Point mutations in a nanobody against the Doc2A C2 domain

The starting design was a 122-residue nanobody (VHH) modelled against the strands and neighbouring loops of a C2 domain from human double C2-like domain-containing protein alpha (Doc2A). All structures and outcomes here were computed, and none was confirmed by experiment.

Target sequence: ERGRILLSLSYSSRRRGLLVGILRCAHLAAMDVNGYSDPYVKTYLRPDVDKKSKHKTCVKKKTLNPEFNEEFFYEIELSTLATKTLEVTVWDYDIGKSNDFIGGVSLGPGARGEARKHWSDCLQQPDAALERWH

Starting nanobody: QVQLQESGGGLVQPGGSLRLSCAASGFQIDEYAMSWVRQAPGEGREWVSRILAGGGSTSYADSVKGRFTIARDNVKNTLYLLMDSLKSDDTAVYYCARHQVTSGRSTSFDYWGQGTQVTVSS

A model of the two together, with the target as the first chain:
């Protein structure tokens, strides 16, 4: 069974920016010998012109089904957002080693399937919060 | 000017219920993630519950799961904490707090209320 991530997207017209909810993951791949991972999630909004779009969740220890319930905000006009790609990646934190990539999704105009639909629905429905698995 | 004002605390017997309110001004309650945080006498602050700005997803500390409910009323611009099955360990000052705008971490807060006392005792 493939790992999945539950994301929420909402464009806030009052704050003039994108709210990205990193809610939880399910069925992540195990990255250690005990059958667990220490997952965290990074987001970027690409192109990252100012080099300021990186956000990270806290690390959740020893779980393949982390519940983060964290939320990031990207201040950006809706018309500019339409040209960007939201990159969401899940990593295994490993002390003393490079962190292992577990999986990811990119949402934006070049995305396909559910990722593209989620992105376009978000842009067309300001102030609506849209939650989808990926 | 952002302000948060808690109310609704009081003395209640074990097993009882209370509803705490946090009136917000200077921003709309659904624009930011909001939390309840409590502090028992002589102890540090303990995060209790959070509601996200986007879809209103909620999360709870293990110590209160199944007993407490965080909610908001966007018309009244008010955050609530509905507390059921109260125990003596729930005795604390309860604060509402707004999560920091510029942080990528959900545990950073930029504005706090003054607090409301909840006492659970026979």
């Amino acid at each position: 069974e493939r790992g999945r991530i539950l994301l929420s997207l909402s464009y806030s017209s009052r704050r003039r920016g994108l709210l990205v909810g990193i809610l939880r993951c399910a069925h992540l791949a195990a990255m250690d010998v005990n059958g667990y991972s220490d997952p965290y999630v990074k987001t970027y909004l690409r192109p990252d012109v100012d080099k300021k779009s990186k956000h990270k969740t806290c690390v959740k220890k020893k779980t393949l089904n982390p519940e983060f319930n964290e939320e990031f905000f990207y201040e950006i006009e809706l018309s500019t957002l339409a040209t960007k790609t939201l990159e969401v990646t899940v990593w295994d934190y490993d002390i003393g080693k490079s962190n292992d990539f577990i999986g990811g999704v990119s949402l934006g105009p070049g995305a396909r399937g559910e990722a593209r639909k989620h992105w376009s629905d978000c842009l067309q429905q300001p102030d609506a919060a849209l939650e989808r698995w990926h | 000017q952002v302000q948060l004002q808690e109310s609704g605390g009081g003395l209640v017997q074990p097993g009882g219920s209370l509803r705490l309110s946090c009136a917000a001004s200077g921003f709309q309650i659904d624009e930011y993630a909001m939390s309840w945080v409590r502090q028992a006498p002589g102890e540090g602050r303990e995060w209790v519950s959070r509601i996200l700005a986007g879809g209103g997803s909620t999360s709870y500390a293990d110590s209160v799961k199944g007993r407490f409910t965080i909610a908001r009323d966007n018309v009244k611009n008010t955050l609530y904490l509905l507390m059921d099955s109260l125990k003596s360990d729930d005795t604390a000052v309860y604060y509402c707090a707004r999560h920091q705008v510029t942080s990528g971490r959900s545990t950073s807060f930029d504005y706090w209320g003054q607090g409301t006392q909840v006492t659970v005792s026979s």

Numbering is sequential along each chain, with no antibody scheme applied. Residues belong to the nanobody unless marked as the target's.

CDR2 lay along a target strand, with L52 resting on target N69, E70 and E71. The backbones of A53 and G54 hydrogen-bonded to target E71, and A53 also touched target L19. R50 bonded to the backbone of target F68 and N69, while S57 and S59 both met target N69. In CDR1, Q28, D30, E31 and Y32 gathered around target loop residues R14 and R15, with both acids forming salt bridges to target R14. From CDR3, S106 leaned on target E70.

1. G104->T replaced a CDR3 glycine that only grazed target H55 and K56. Once it was made, the predicted interaction stayed about the same, so the start remained the current lead. T104 hydrogen-bonded to the backbone of target E71 and its neighbours reached target R15, F72 and F73, while E31 stopped packing on target R14. The loop may have traded one arrangement for another of similar value.

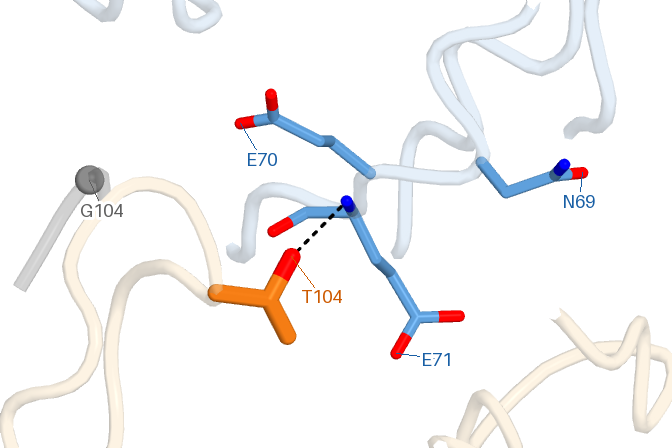
G104->T near target N69, E70 and E71, with the old binder laid onto the new pose, the old residue in gray, the new one in orange and target residues in blue. Only one of the repeated predictions is pictured each time, with dashes for its possible hydrogen bonds; a bond that most other predictions lack is treated as absent in the text.

2. Y32->W enlarged the CDR1 ring lying against target R15. Per the model, it probably lowered affinity, and it was dropped. W32 still met target R15 and V101 gained contacts, but E31 lost its packing on that arginine and sat near the like-charged target D127. G54 also lost its bond to target E71. The bulkier ring may have nudged both loops out of place.

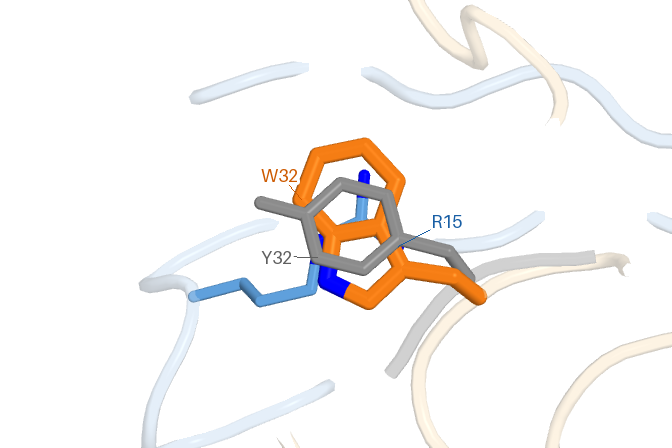
Y32->W beside target R15.

3. S57->M changed a CDR2 serine that hydrogen-bonded to target N69. Swapped into the current lead, it impaired predicted binding and was not kept. Methionine lay against target L23 and N69, and CDR3 picked up contacts with target K52 and H55, but the serine's hydrogen bond was gone. Greasy contact was apparently a poor substitute for a polar partner at this asparagine.

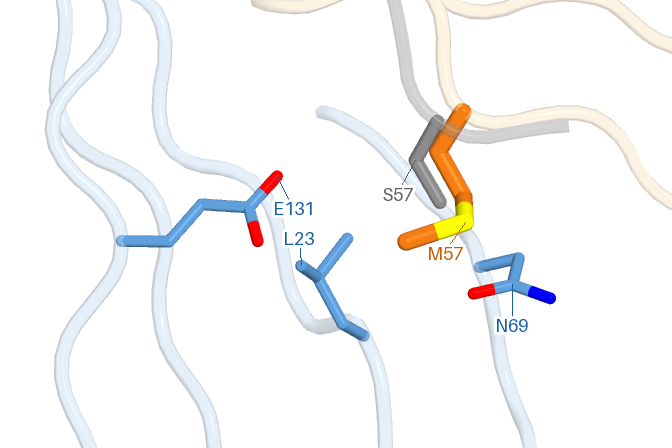
S57->M with target L23, N69 and E131.

4. Q28->T shortened a CDR1 residue resting on target R14. With this mutation, the modelled interaction was essentially preserved, and the current lead stood. Threonine touched the same arginine, amid small gains and a loss elsewhere. This contact seemed not to need the full reach of glutamine.

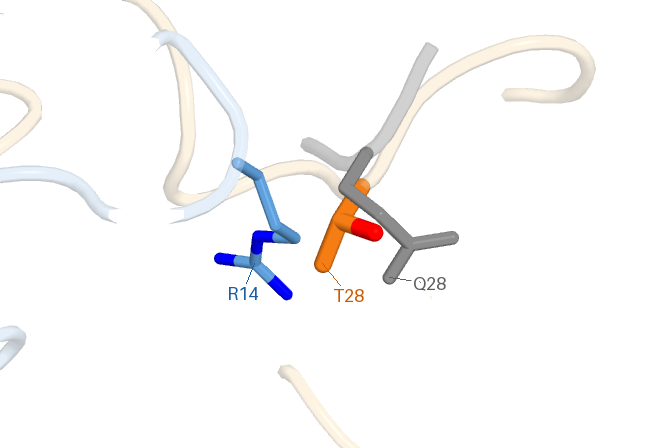
Q28->T beside target R14.

5. G104->R put a long, positive side chain where glycine had skimmed target H55 and K56. Per the model, affinity probably did not change, and glycine stayed. The arginine scarcely reached target K56, though S57 and S59 added hydrogen bonds to target N69. It likely pointed mostly into solvent, where its charge would matter little.

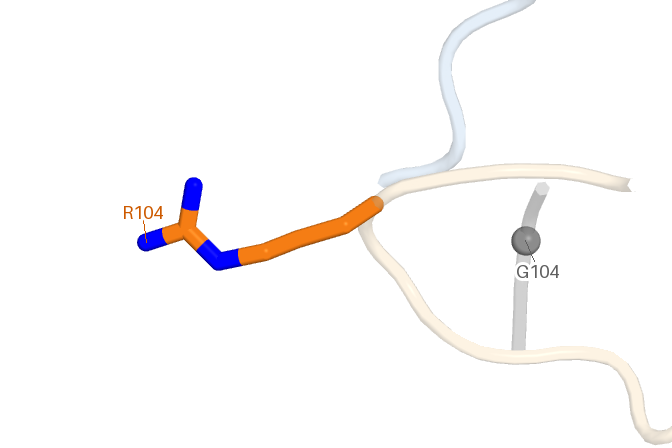
G104->R, with the old binder laid onto the new pose.

6. L52->M altered the CDR2 leucine spanning target N69, E70 and E71. Placed in the current lead, it severely impaired predicted binding and was rejected. The model could not place this design reliably, so there were no new contacts to interpret. One possibility is that branched leucine supplied a shape that the more flexible methionine could not, although both are hydrophobic.

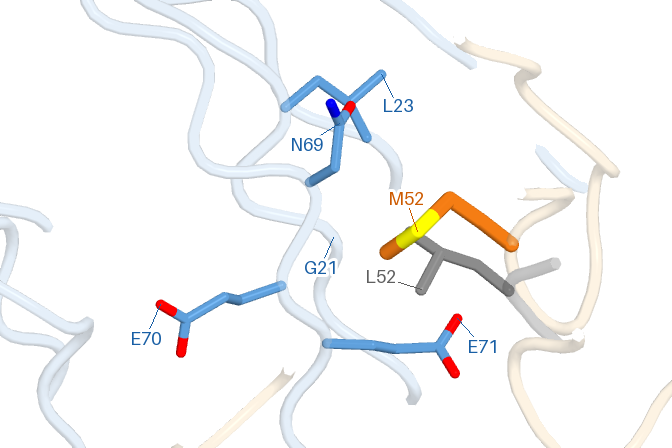
L52->M with target L23, N69, E70 and E71.

7. G54->A added a methyl group to a CDR2 residue whose backbone bonded to target E71. Once it was made, the predicted interaction was strengthened, and this design became the current lead. A54 kept the backbone bond and now touched target L19, while S59 gained a hydrogen bond to target N69. The methyl probably filled a small hydrophobic space, and it may also have steadied the loop, since alanine allows fewer backbone conformations than glycine.

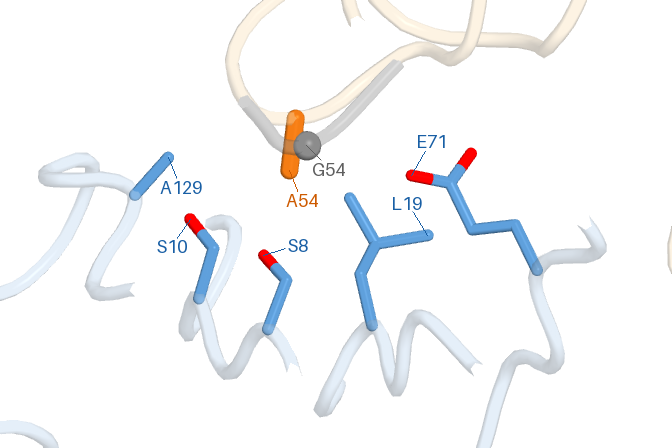
G54->A with target S8, S10, L19, E71 and A129.

8. S103->G removed a CDR3 side chain that only brushed target K54 and H55. The model suggested no real change in affinity, and the mutation was not carried forward. G103 had no consistent partner, although T102 reached target F73, R105 met target K56 and D30 regained its salt bridge to target R14. The serine had probably contributed little.

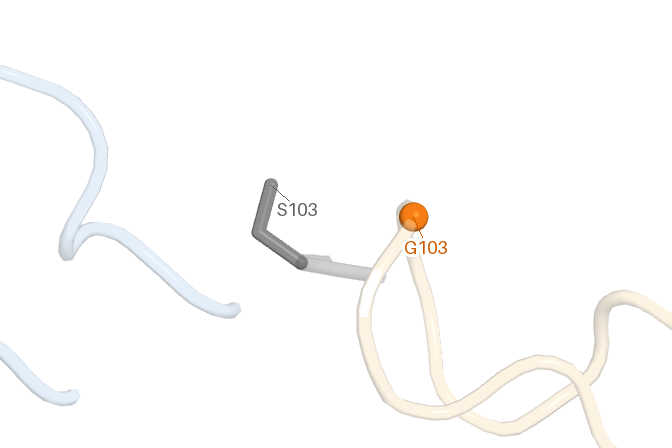
S103->G, with the old binder laid onto the new pose.

9. E31->Q neutralised a CDR1 residue that lay against target R14 and R15 and bonded to the latter through its backbone. Swapped into the current lead, it left predicted binding about the same and was set aside. Glutamine kept all those contacts. E31 was not forming a salt bridge in this lead, which may explain why its charge was dispensable.

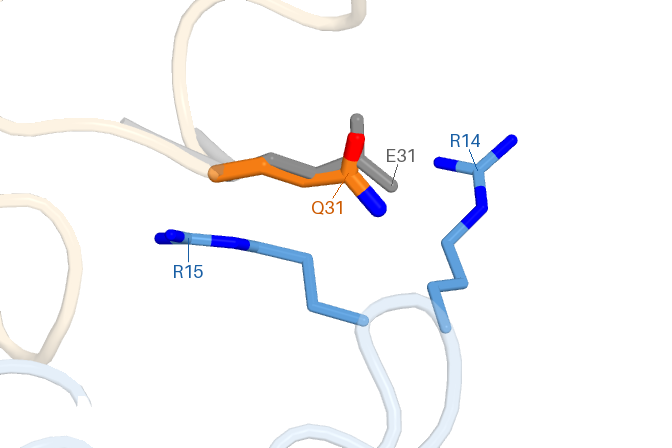
E31->Q beside target R14 and R15.

10. R105->F replaced a CDR3 arginine close to the likewise positive target K56. After the swap, the computed interaction matched that of the current lead, which stayed in place. F105 rested on target C58, and V101 touched target E71. Removing a like-charge pair can help, but these flexible side chains may have repelled each other only weakly.

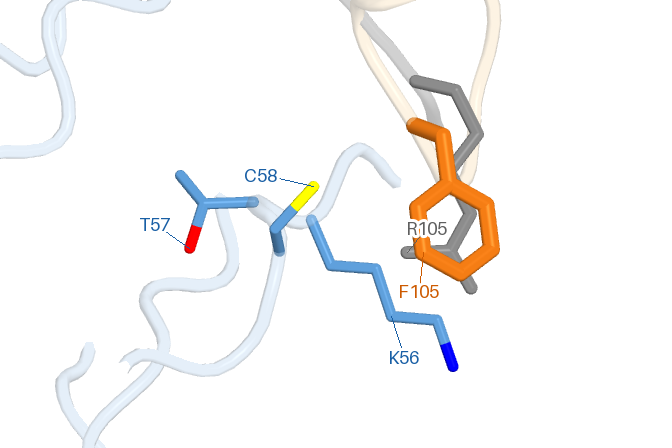
R105->F with target K56, T57 and C58.

11. A54->N put a larger, polar group where alanine touched target L19 and bonded to target E71. Per the model, it probably lowered affinity, so alanine was retained. Asparagine kept both partners and added hydrogen bonds to target S8 and the backbone of target L19, while S59 lost its bond to target N69. Burying an amide means stripping away its water, and the new bonds may not have repaid that cost in a tight space.

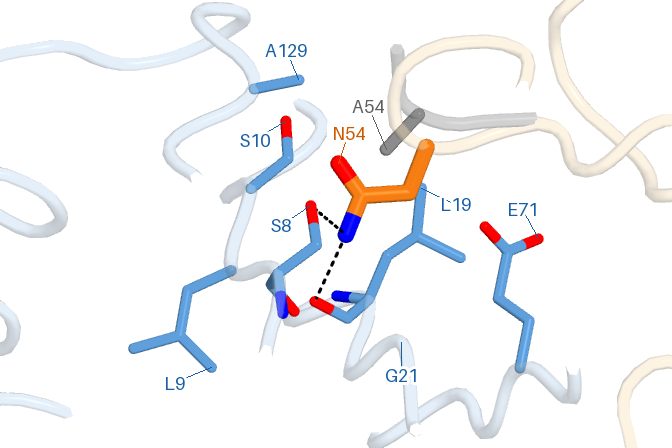
A54->N with target S8, S10, L19 and E71.

12. A53->R introduced a long, charged side chain at a CDR2 position whose backbone bonded to target E71. In the current lead, it sharply reduced predicted binding and was discarded. No trustworthy pose emerged. A nearby target glutamate might seem to welcome arginine, but a backbone held this close probably left too little room for it.

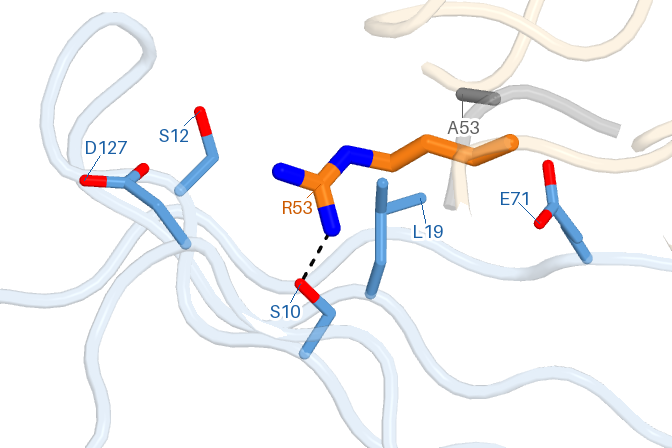
A53->R with target S10, S12, L19, E71 and D127.

13. L52->M came up again, now alongside A54, with leucine still covering target N69, E70 and E71. Once it was made, the predicted interaction was badly undermined, and leucine stayed. This time the pose was readable: methionine touched target L23, N69 and E71 but had left target E70. S106 lost its hold on that glutamate too, and S59 lost its bond to target N69. Leucine's shape may therefore have helped seat its neighbours on the strand.

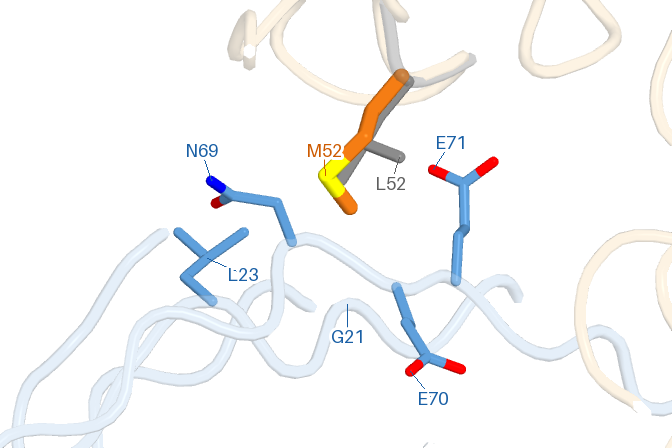
L52->M with target G21, L23, N69, E70 and E71.

14. E31->D shortened the CDR1 acid lying against target R14 and R15. Per the model, it probably raised affinity slightly, and it joined G54->A in the current lead. D31 kept the packing and the backbone bond, and both it and D30 formed salt bridges to target R14. The shorter side chain likely positioned its charge better. The D30 bridge had also appeared in designs that were no better, so it was unlikely to be the whole explanation.

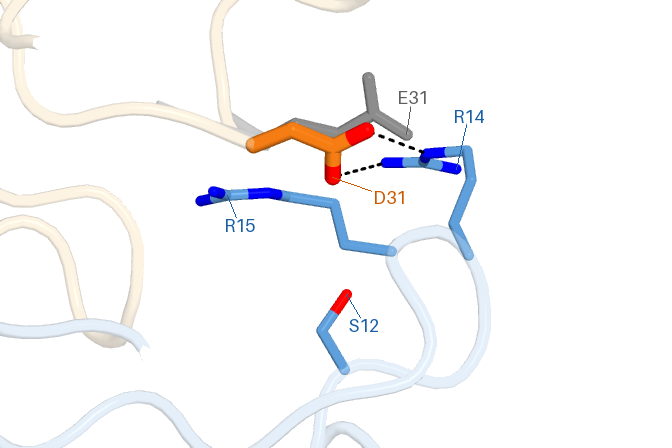
E31->D with target S12, R14 and R15.

15. S103->T added a methyl to the CDR3 serine, which now just grazed target H55. Swapped into the current lead, it did not appreciably alter predicted binding and was left out. T103 bonded to the backbone of target K52, while T107 lost contact with target C58. As with glycine here, the result suggested a tolerant position at the interface edge.

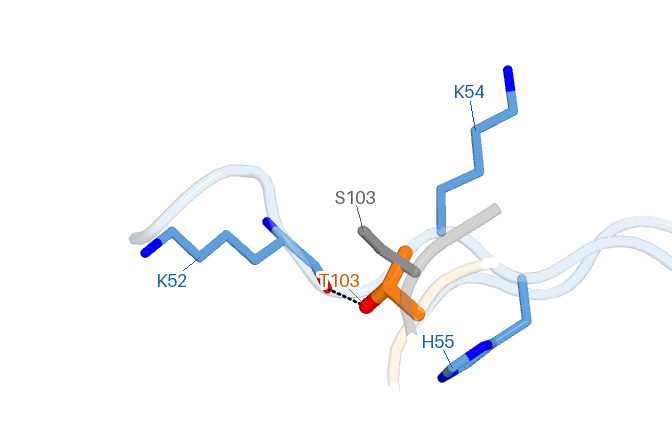
S103->T with target K52, K54 and H55.

16. T58->P changed a CDR2 residue in only marginal contact with target N69. With proline in place, the modelled interaction was weakened, so threonine was kept. P58 was just as peripheral, but its surroundings shifted. R50 lost its bond to target F68, A54 left target L19 and D31 stopped packing on target R14, while new contacts formed with target S8, L19 and E71. Proline restricts the backbone and lacks an amide hydrogen, so it probably distorted the segment supporting CDR2.

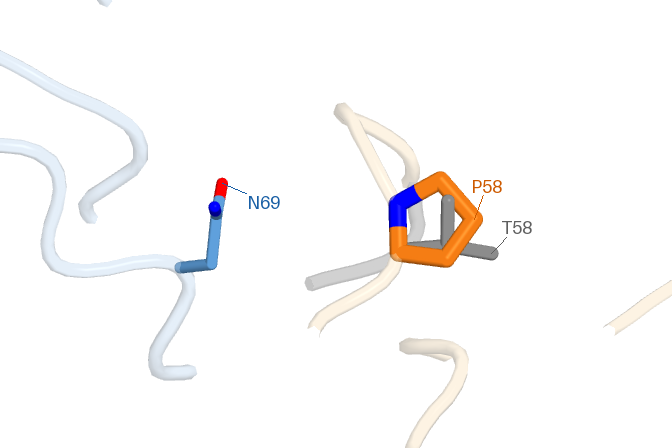
T58->P beside target N69.

17. V101->S put a small, polar residue where a CDR3 valine leaned on target F73. The model indicated a probable slight gain in affinity, and the mutation was kept. Serine still touched target F73 and also hydrogen-bonded to its backbone, although T107 lost contact with target C58. The hydroxyl likely satisfied an exposed backbone group at little cost in packing.

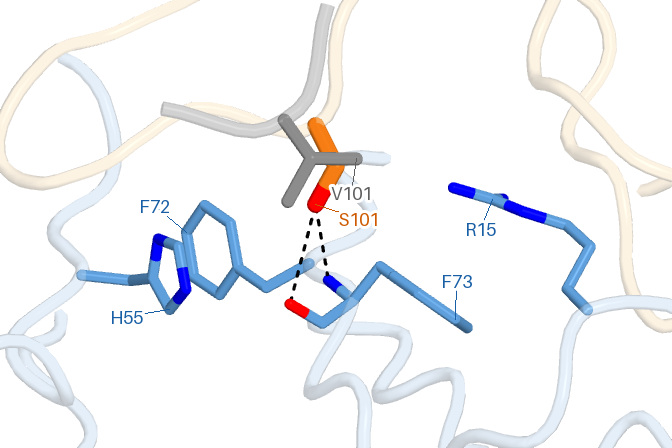
V101->S with target R15, H55, F72 and F73.

The best design overall carried E31->D + G54->A + V101->S. Its predicted binding was far better than the start's, and its interface was modelled with confidence.

Final nanobody: QVQLQESGGGLVQPGGSLRLSCAASGFQIDDYAMSWVRQAPGEGREWVSRILAAGGSTSYADSVKGRFTIARDNVKNTLYLLMDSLKSDDTAVYYCARHQSTSGRSTSFDYWGQGTQVTVSS

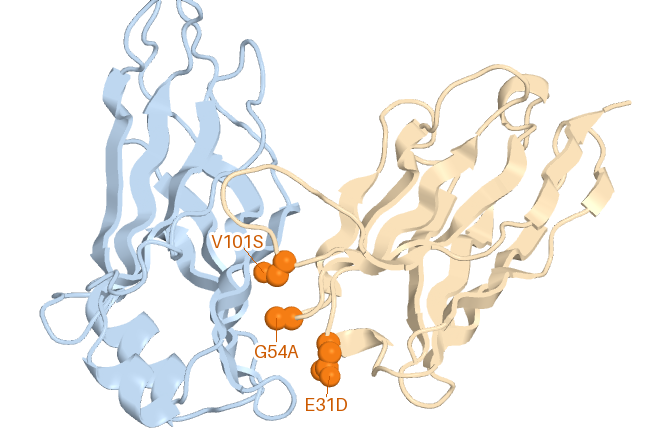
The final complex, with the target in pale blue, the nanobody in pale orange and the side chains that differ from the start as orange spheres.

For this target, the predictions favored a close CDR2 fit along target N69 to E71. That meant leucine at 52, a small residue at 53 and alanine at 54 against target L19, with R50 and S57 supplying hydrogen bonds around target F68 and N69. In CDR1, they favored aspartate at 31, joining D30 opposite target R14, and tyrosine over tryptophan at 32. In CDR3, they slightly preferred serine at 101, able to bond to the backbone of target F73, while positions 28, 103, 104 and 105 tolerated the mutations tried without benefit.

The predictions argued most strongly against methionine at 52 and arginine at 53, and also against asparagine at 54, methionine at 57 and proline at 58. Compact side chains that preserved the CDR2 backbone bonds and added a well-placed methyl, charge or hydroxyl fared best in the model.